Student: The target is the FimD/PapC C-terminal domain-containing protein from Klebsiella pneumoniae.

Target sequence: KLESLPVRANYAGNIGRRALIQLEMPGDKPVPYGSTVTIKNSANTQANIVSDEGMVYLSGLQDSGELLVLWGQRQDQRCNATYQLLPTQGSLTTSKAICR

Starting minibinder: MSKLQKFIIWFENQIKKNIKKLSAFMIAFLKDILQDLKQADKEDPKMQREMLEHILEEMEFFLKNLPKKFKKDKKVLNKMIKKLKKLLS

Predicted starting complex, target first:
Amino acid sequence: KLESLPVRANYAGNIGRRALIQLEMPGDKPVPYGSTVTIKNSANTQANIVSDEGMVYLSGLQDSGELLVLWGQRQDQRCNATYQLLPTQGSLTTSKAICR
Amino acid sequence: MSKLQKFIIWFENQIKKNIKKLSAFMIAFLKDILQDLKQADKEDPKMQREMLEHILEEMEFFLKNLPKKFKKDKKVLNKMIKKLKKLLS
Repeated sequence: KLESLPVRANYAGNIGRRALIQLEMPGDKPVPYGSTVTIKNSANTQANIVSDEGMVYLSGLQDSGELLVLWGQRQDQRCNATYQLLPTQGSLTTSKAICR
Repeated sequence: MSKLQKFIIWFENQIKKNIKKLSAFMIAFLKDILQDLKQADKEDPKMQREMLEHILEEMEFFLKNLPKKFKKDKKVLNKMIKKLKKLLS
């Protein structure tokens, strides 16, 4: 029953969309536990930590965009993912994204 | 102090109490929910109730989508859901 967001439009616009995203690398490998995820082109960049099975909770998302995922400082310890969130009346959704 | 304000204090204390036991992404979600609860506290009773019902739906959706291995996360979130349902009853 996610018919509408019952908050003030100003508050709703500030929080953006929220999602549980499952991050996988090619070959169905999950992104490493402890990786940091940054939302590209976000003025309020916050880094969230990847948990087991490549799962991360992100907020402040647009309908689609890019993520930078890092688990070290080397070039082979990072990947990029594109996310796409389905249209919904609510704010919280799930998505899968391939991180390359 | 209203029932909602008491719930918010309890909710925040549950986050602090469990901060080392919960996954990082559960902590991030619960902090967003805490912010939503604080916003609801600022609203009139009709809007407040609608906001709390929406928050409950998000918490239930999050619980439904947790993999089985997140047992500690599920236990804590379910306790929070039950207490919020009681507040709304």

Tutor: All structures and binding effects here are computed predictions rather than laboratory measurements.

Student: What does D32W+F61V do to the binder?

Tutor: It brings a large predicted loss. D32, on helix 2, forms a salt bridge with target R18 and hydrogen bonds with target Y57 and S59. F61, on helix 3, lies against target L92, T93 and T94. Tryptophan cannot supply that charge and valine has less reach, but the variant has no reliable pose, so either swap could be responsible.

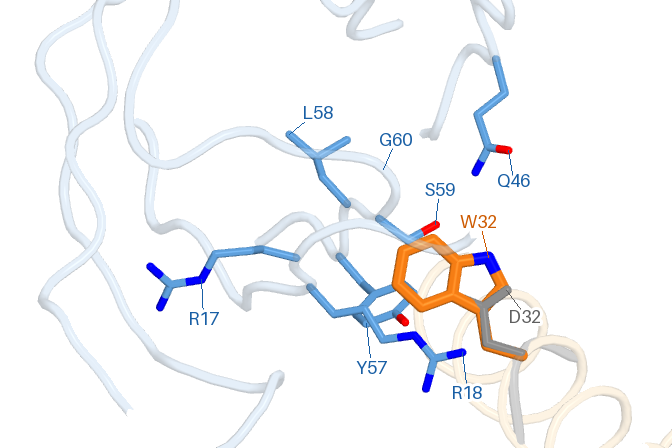
D32W laid onto the earlier pose, with the old side chain gray, the new one orange and target residues, including R18, Y57 and S59, blue. Each close-up shows one of several predicted models, with close polar atoms joined by dashes; the text goes by what most predictions agree on, which may be fewer bonds.

Student: And D36Q+E58R?

Tutor: That is predicted to destabilize the complex greatly. Both acids, D36 on helix 2 and E58 on helix 3, pair with target R18. Q36 loses that bridge and a hydrogen bond to target Y11. R58 hydrogen-bonds to target N14 and S91, but probably suffers from its positive charge beside R18.

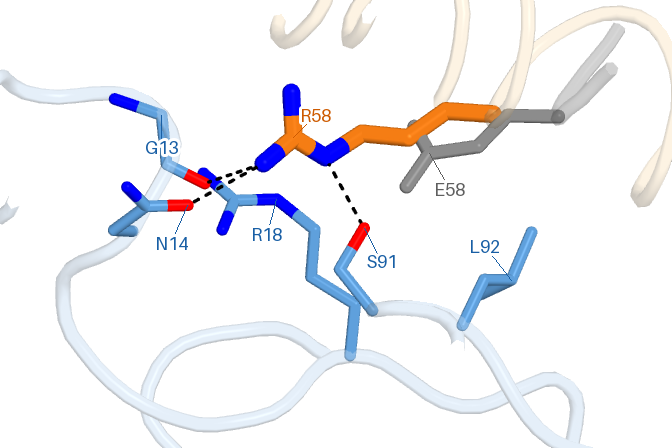
E58R with target N14, R18 and S91.

Student: How does A24Q+F62Q fare?

Tutor: It is far inferior by the score. A24, on helix 2, touches target I49, while F62, on helix 3, covers target L20, Y57 and L92. Polar amides plausibly suit these greasy surfaces poorly, though no dependable pose emerges to confirm it.

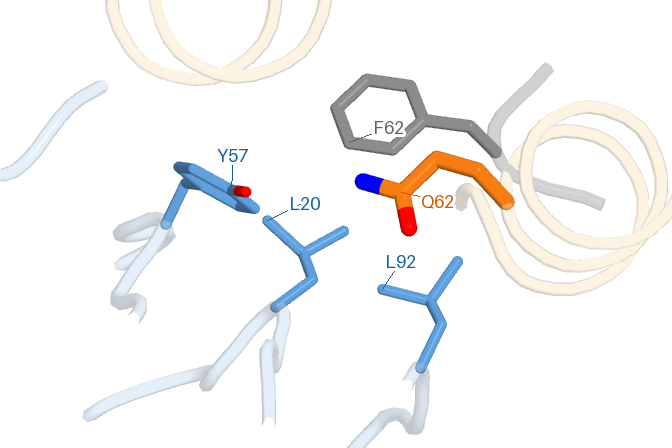
F62Q with target L20, Y57 and L92.

Student: What about D32N+E57K?

Tutor: The predicted loss is large, and the binder's placement becomes uncertain. Asparagine keeps D32's shape but lacks the charge that pairs with target R18. Binder E57, on helix 3, has no lasting contact, yet its charge reversal could also matter.

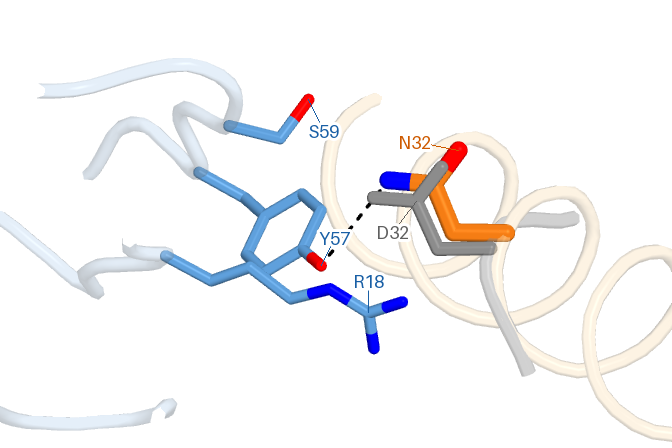
D32N with target R18, Y57 and S59.

Student: Suppose we take S23N+E58R.

Tutor: This is predicted to destabilize the complex severely. In a binder loop, N23 makes fuller contact with target S51, but R58 again trades a salt bridge for like charge near target R18. Two large losses sharing E58R suggest repulsion, although neither isolates it.

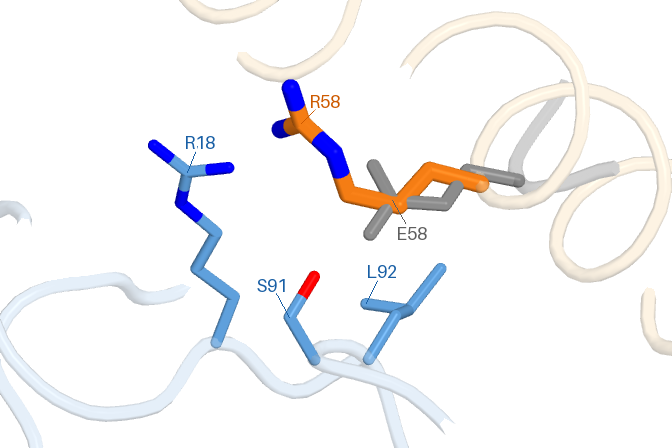
E58R with target R18, S91 and L92.

Student: What happens with A28L+F62V?

Tutor: It is much inferior by the score. A28, on helix 2, and F62 both rest on target Y57. Leucine might crowd that ring, and valine might leave a gap over target L20 and L92. Without a trustworthy pose, both remain guesses.

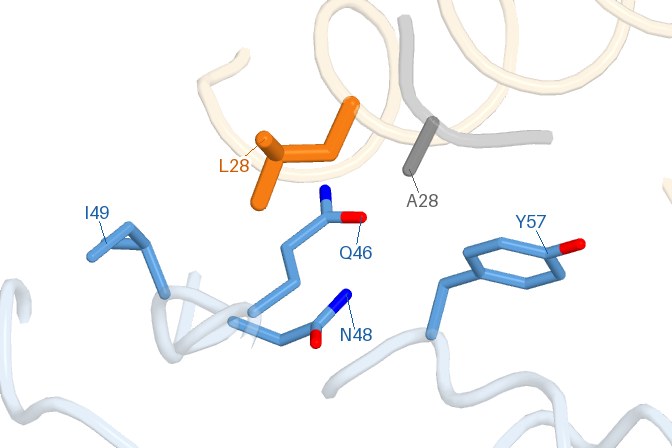
A28L with target N48, I49 and Y57.

Student: And F25E+E50W?

Tutor: That gives a predicted loss. F25, on helix 2, nestles among target L20, S51, V56 and Y57. Glutamate stays there and hydrogen-bonds to S51, but a charge in this largely nonpolar site is probably costly. W50, on helix 3, newly reaches target R8 and Y11, while binder Q39 leaves Y11.

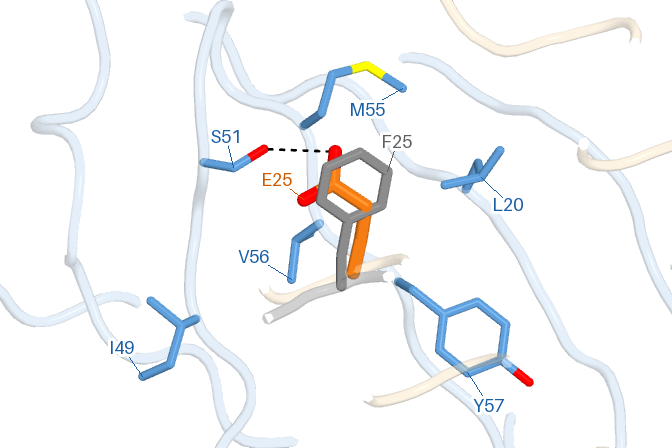
F25E with target L20, S51, V56 and Y57.

Student: How about E50S+M51F, on helix 3?

Tutor: The pair is inferior by the score. S50 only grazes target P6, and F51 leans on target R8 where methionine brushed V7. Binder D36 loses its hydrogen bond to target Y11, but these small changes offer no clear explanation.

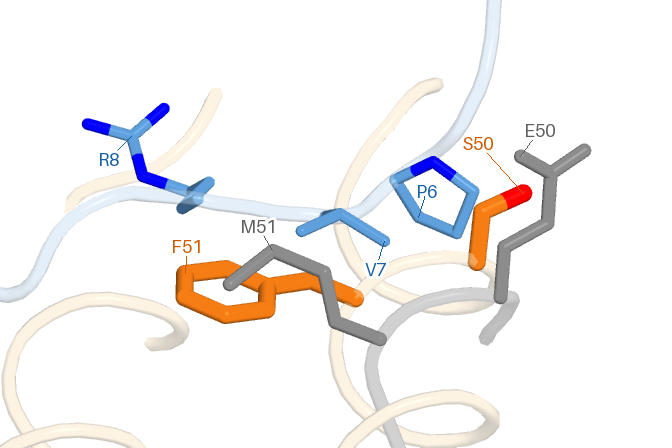
E50S+M51F with target P6, V7 and R8.

Student: What comes of H54E+E58M?

Tutor: A large predicted gain, and this variant becomes the parent sequence. On helix 3, H54 hardly meets the target, whereas E54 rests on target P6. M58 gives up the bridge to target R18 and lies along S91 and L92, where a flexible nonpolar chain plausibly fits well. The backbones of binder A24 and F25 also gain hydrogen bonds to target S51, although D32's salt bridge disappears. Neither swap can take sole credit.

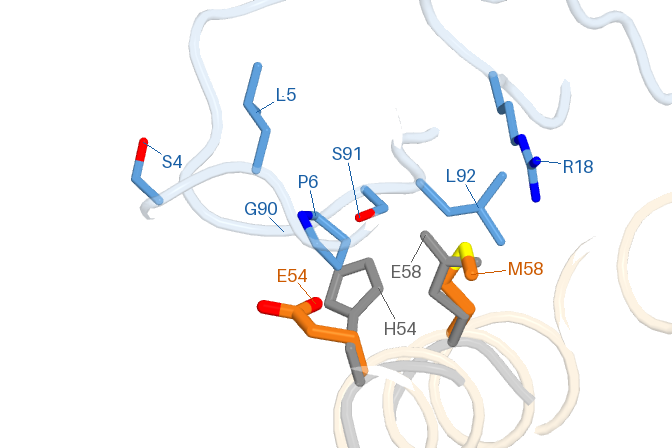
H54E+E58M with target P6, R18, S91 and L92.

Student: What does D32W+M58T do to that parent?

Tutor: It is predicted to destabilize the complex sharply, leaving no reliable pose. Tryptophan replaces the acid bonded to target Y57 and S59 with a bulky ring, and threonine may be too short to cover target S91 and L92.

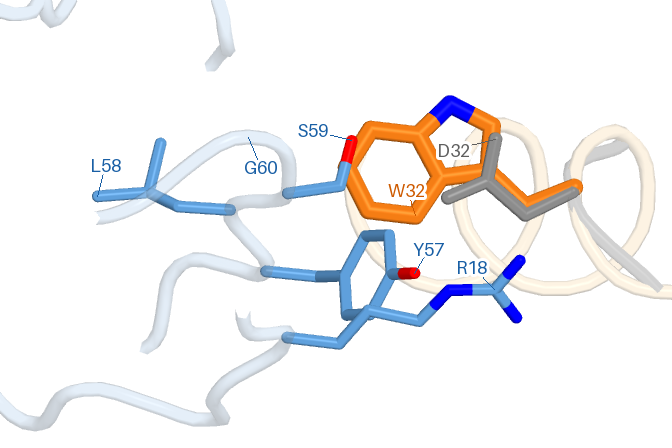
D32W laid onto the earlier pose, with target R18, Y57 and S59.

Student: And A28Y+F29W, on helix 2?

Tutor: This is far inferior by the score. Y28 reaches target N48 and I49, while W29 keeps target Y57 but loses L92. Binder E54 leaves target P6 and binder F61 leaves target T93, so the extra bulk may disturb how helix 3 sits.

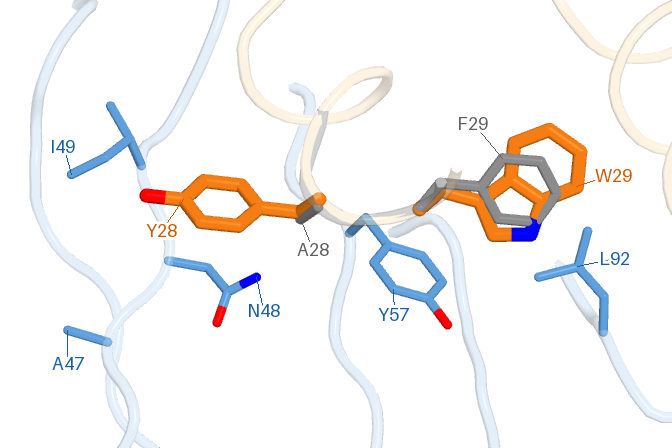
A28Y+F29W with target N48, I49, Y57 and L92.

Student: Where does F25L+F70M land?

Tutor: It is predicted to stabilize the complex and becomes the parent sequence. L25 keeps target L20, S51, M55 and V56, but loses Y57 and the backbone bond to S51. In the loop after helix 3, M70 largely relinquishes F70's contact with target D52 and M55. The pose shifts, bringing binder M51 against target Y11, and D32 again pairs with target R18. Slimmer side chains may let the binder settle better, though the contacts alone do not explain the gain.

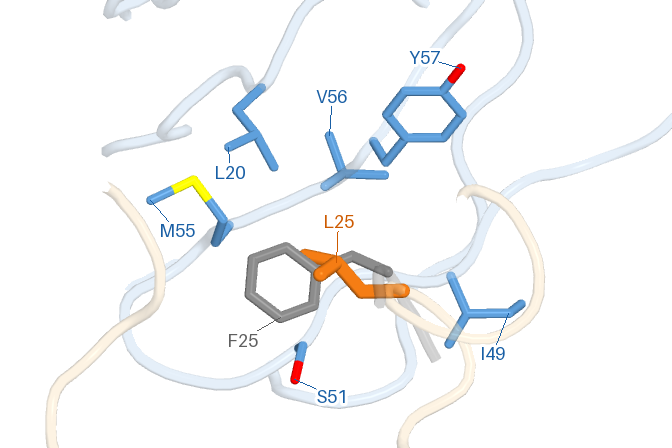
F25L with target L20, S51, M55 and V56.

Student: What about D32Q+P67I?

Tutor: There is a predicted loss. Q32 still hydrogen-bonds to target S59, but lacks the bridge to R18 and the bond to Y57. In the binder loop, I67 touches target E53 just as proline does, which points toward D32Q as the likelier cause.

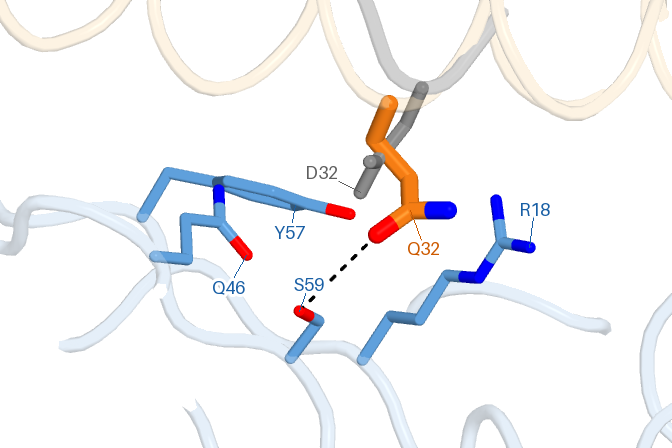
D32Q with target R18, Y57 and S59.

Student: And A28E+P67E?

Tutor: The score is essentially unchanged, so the parent sequence stays. E28 trades target Y57 for contact with N48 and a hydrogen bond to the I49 backbone. E67 remains against target E53 despite their like charges, perhaps because water screens them.

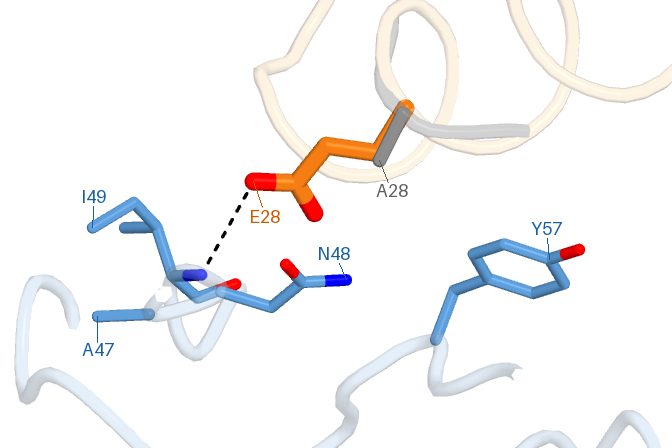
A28E with target N48, I49 and Y57.

Student: How does F29L+E54V compare?

Tutor: It is inferior by the score. L29 still touches target Y57, with a smaller side chain. In the parent sequence E54 now hydrogen-bonds to target S91, which valine cannot do; it touches target R8 instead. Either change could contribute.

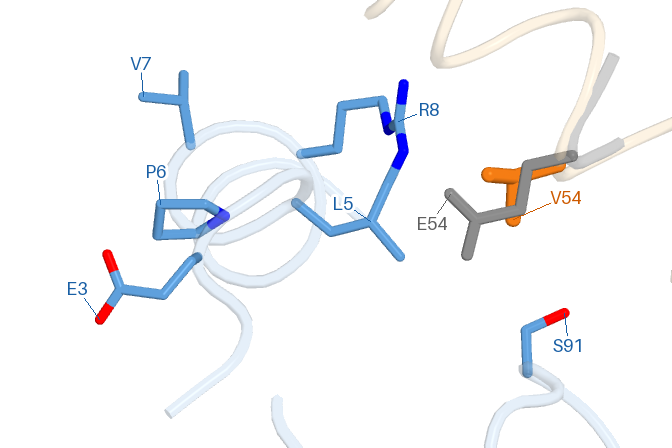
E54V with target R8 and S91.

Student: What of L25H+E54D?

Tutor: No appreciable gain or loss is predicted, and neither swap is kept. H25 leaves target L20 but hydrogen-bonds to the backbone of target Y57. D54 preserves the bond to target S91, suggesting that a shorter acid can serve.

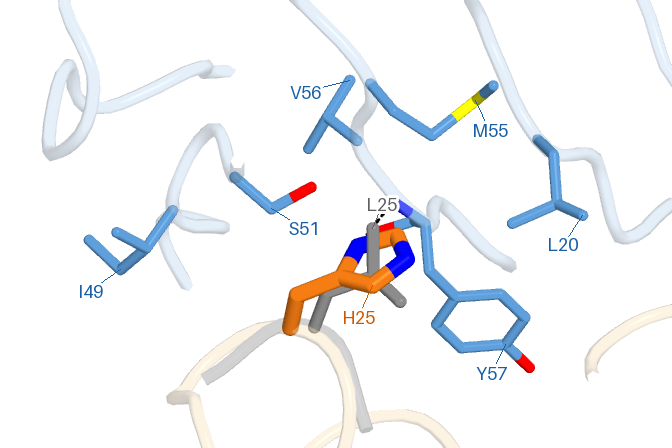
L25H with target L20, S51, V56 and Y57.

Student: And L25V+Q39E?

Tutor: It is about level with the parent sequence by the score, and is not carried forward. V25 loses target L20 and M55, but gains Y57 and a backbone bond to S51, perhaps an even trade. E39, on helix 2, rests on target Y11 as glutamine does.

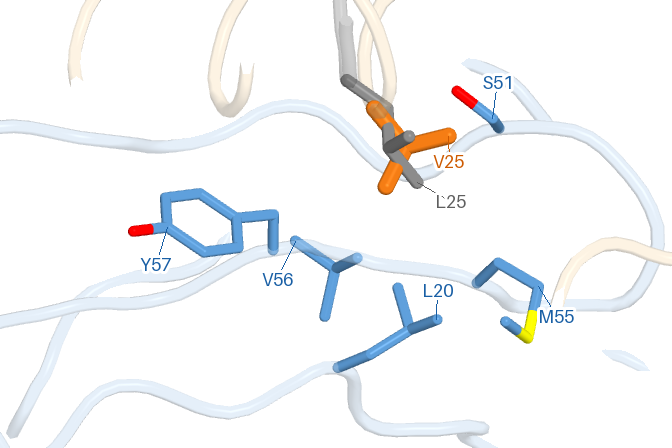
L25V with target L20, S51, M55, V56 and Y57.

Student: What does D36W+Q39M do?

Tutor: It is predicted to destabilize the complex. W36 spreads over target A9, Y11 and R18 but forfeits the salt bridge, while M39 stays on Y11. Binder D32 also trades its hydrogen bond to target S59 for one to Y11. The added surface apparently does not repay the disturbed polar network.

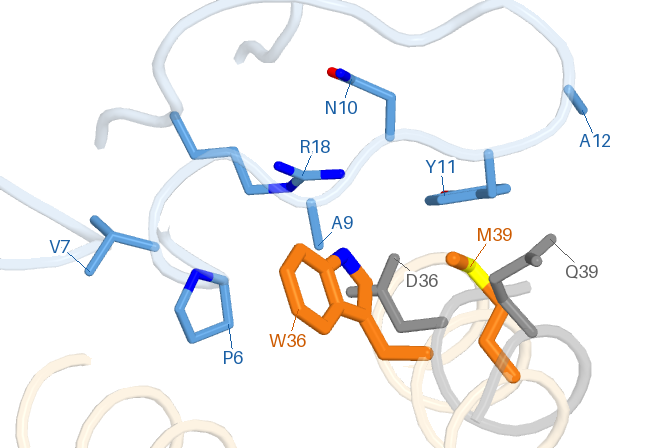
D36W+Q39M with target A9, Y11 and R18.

Student: Which design is best overall?

Tutor: The one carrying F25L+H54E+E58M+F70M, which is far superior to the start by the score and has a confidently modelled interface.

Final sequence: MSKLQKFIIWFENQIKKNIKKLSALMIAFLKDILQDLKQADKEDPKMQREMLEEILEMMEFFLKNLPKKMKKDKKVLNKMIKKLKKLLS

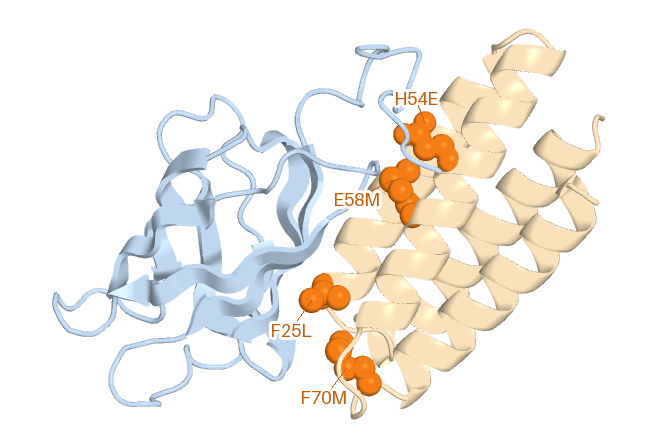
The final complex, with the target pale blue, the binder pale orange and the changed side chains as orange spheres.

Student: So what does this target want from a binder?

Tutor: The predictions favor aspartates at binder 32 and 36 facing target R18, with D32 also bonding to target Y57 and S59. Beside them they favor nonpolar cover: L25 over target L20, M55 and V56, F29 on Y57, F62 across L20, Y57 and L92, and F61 along L92 to T94. Methionine suits binder 58, and an acid at 54 can bond to target S91. Binder 25 tolerates valine or histidine, while 39 and 67 accept glutamate.

The predictions disfavor replacing D32 or D36, placing arginine at 58, putting glutamate at 25, shrinking F61 or F62, and enlarging 28 and 29 together. Since every variant pairs two swaps, these preferences for single positions remain inferences.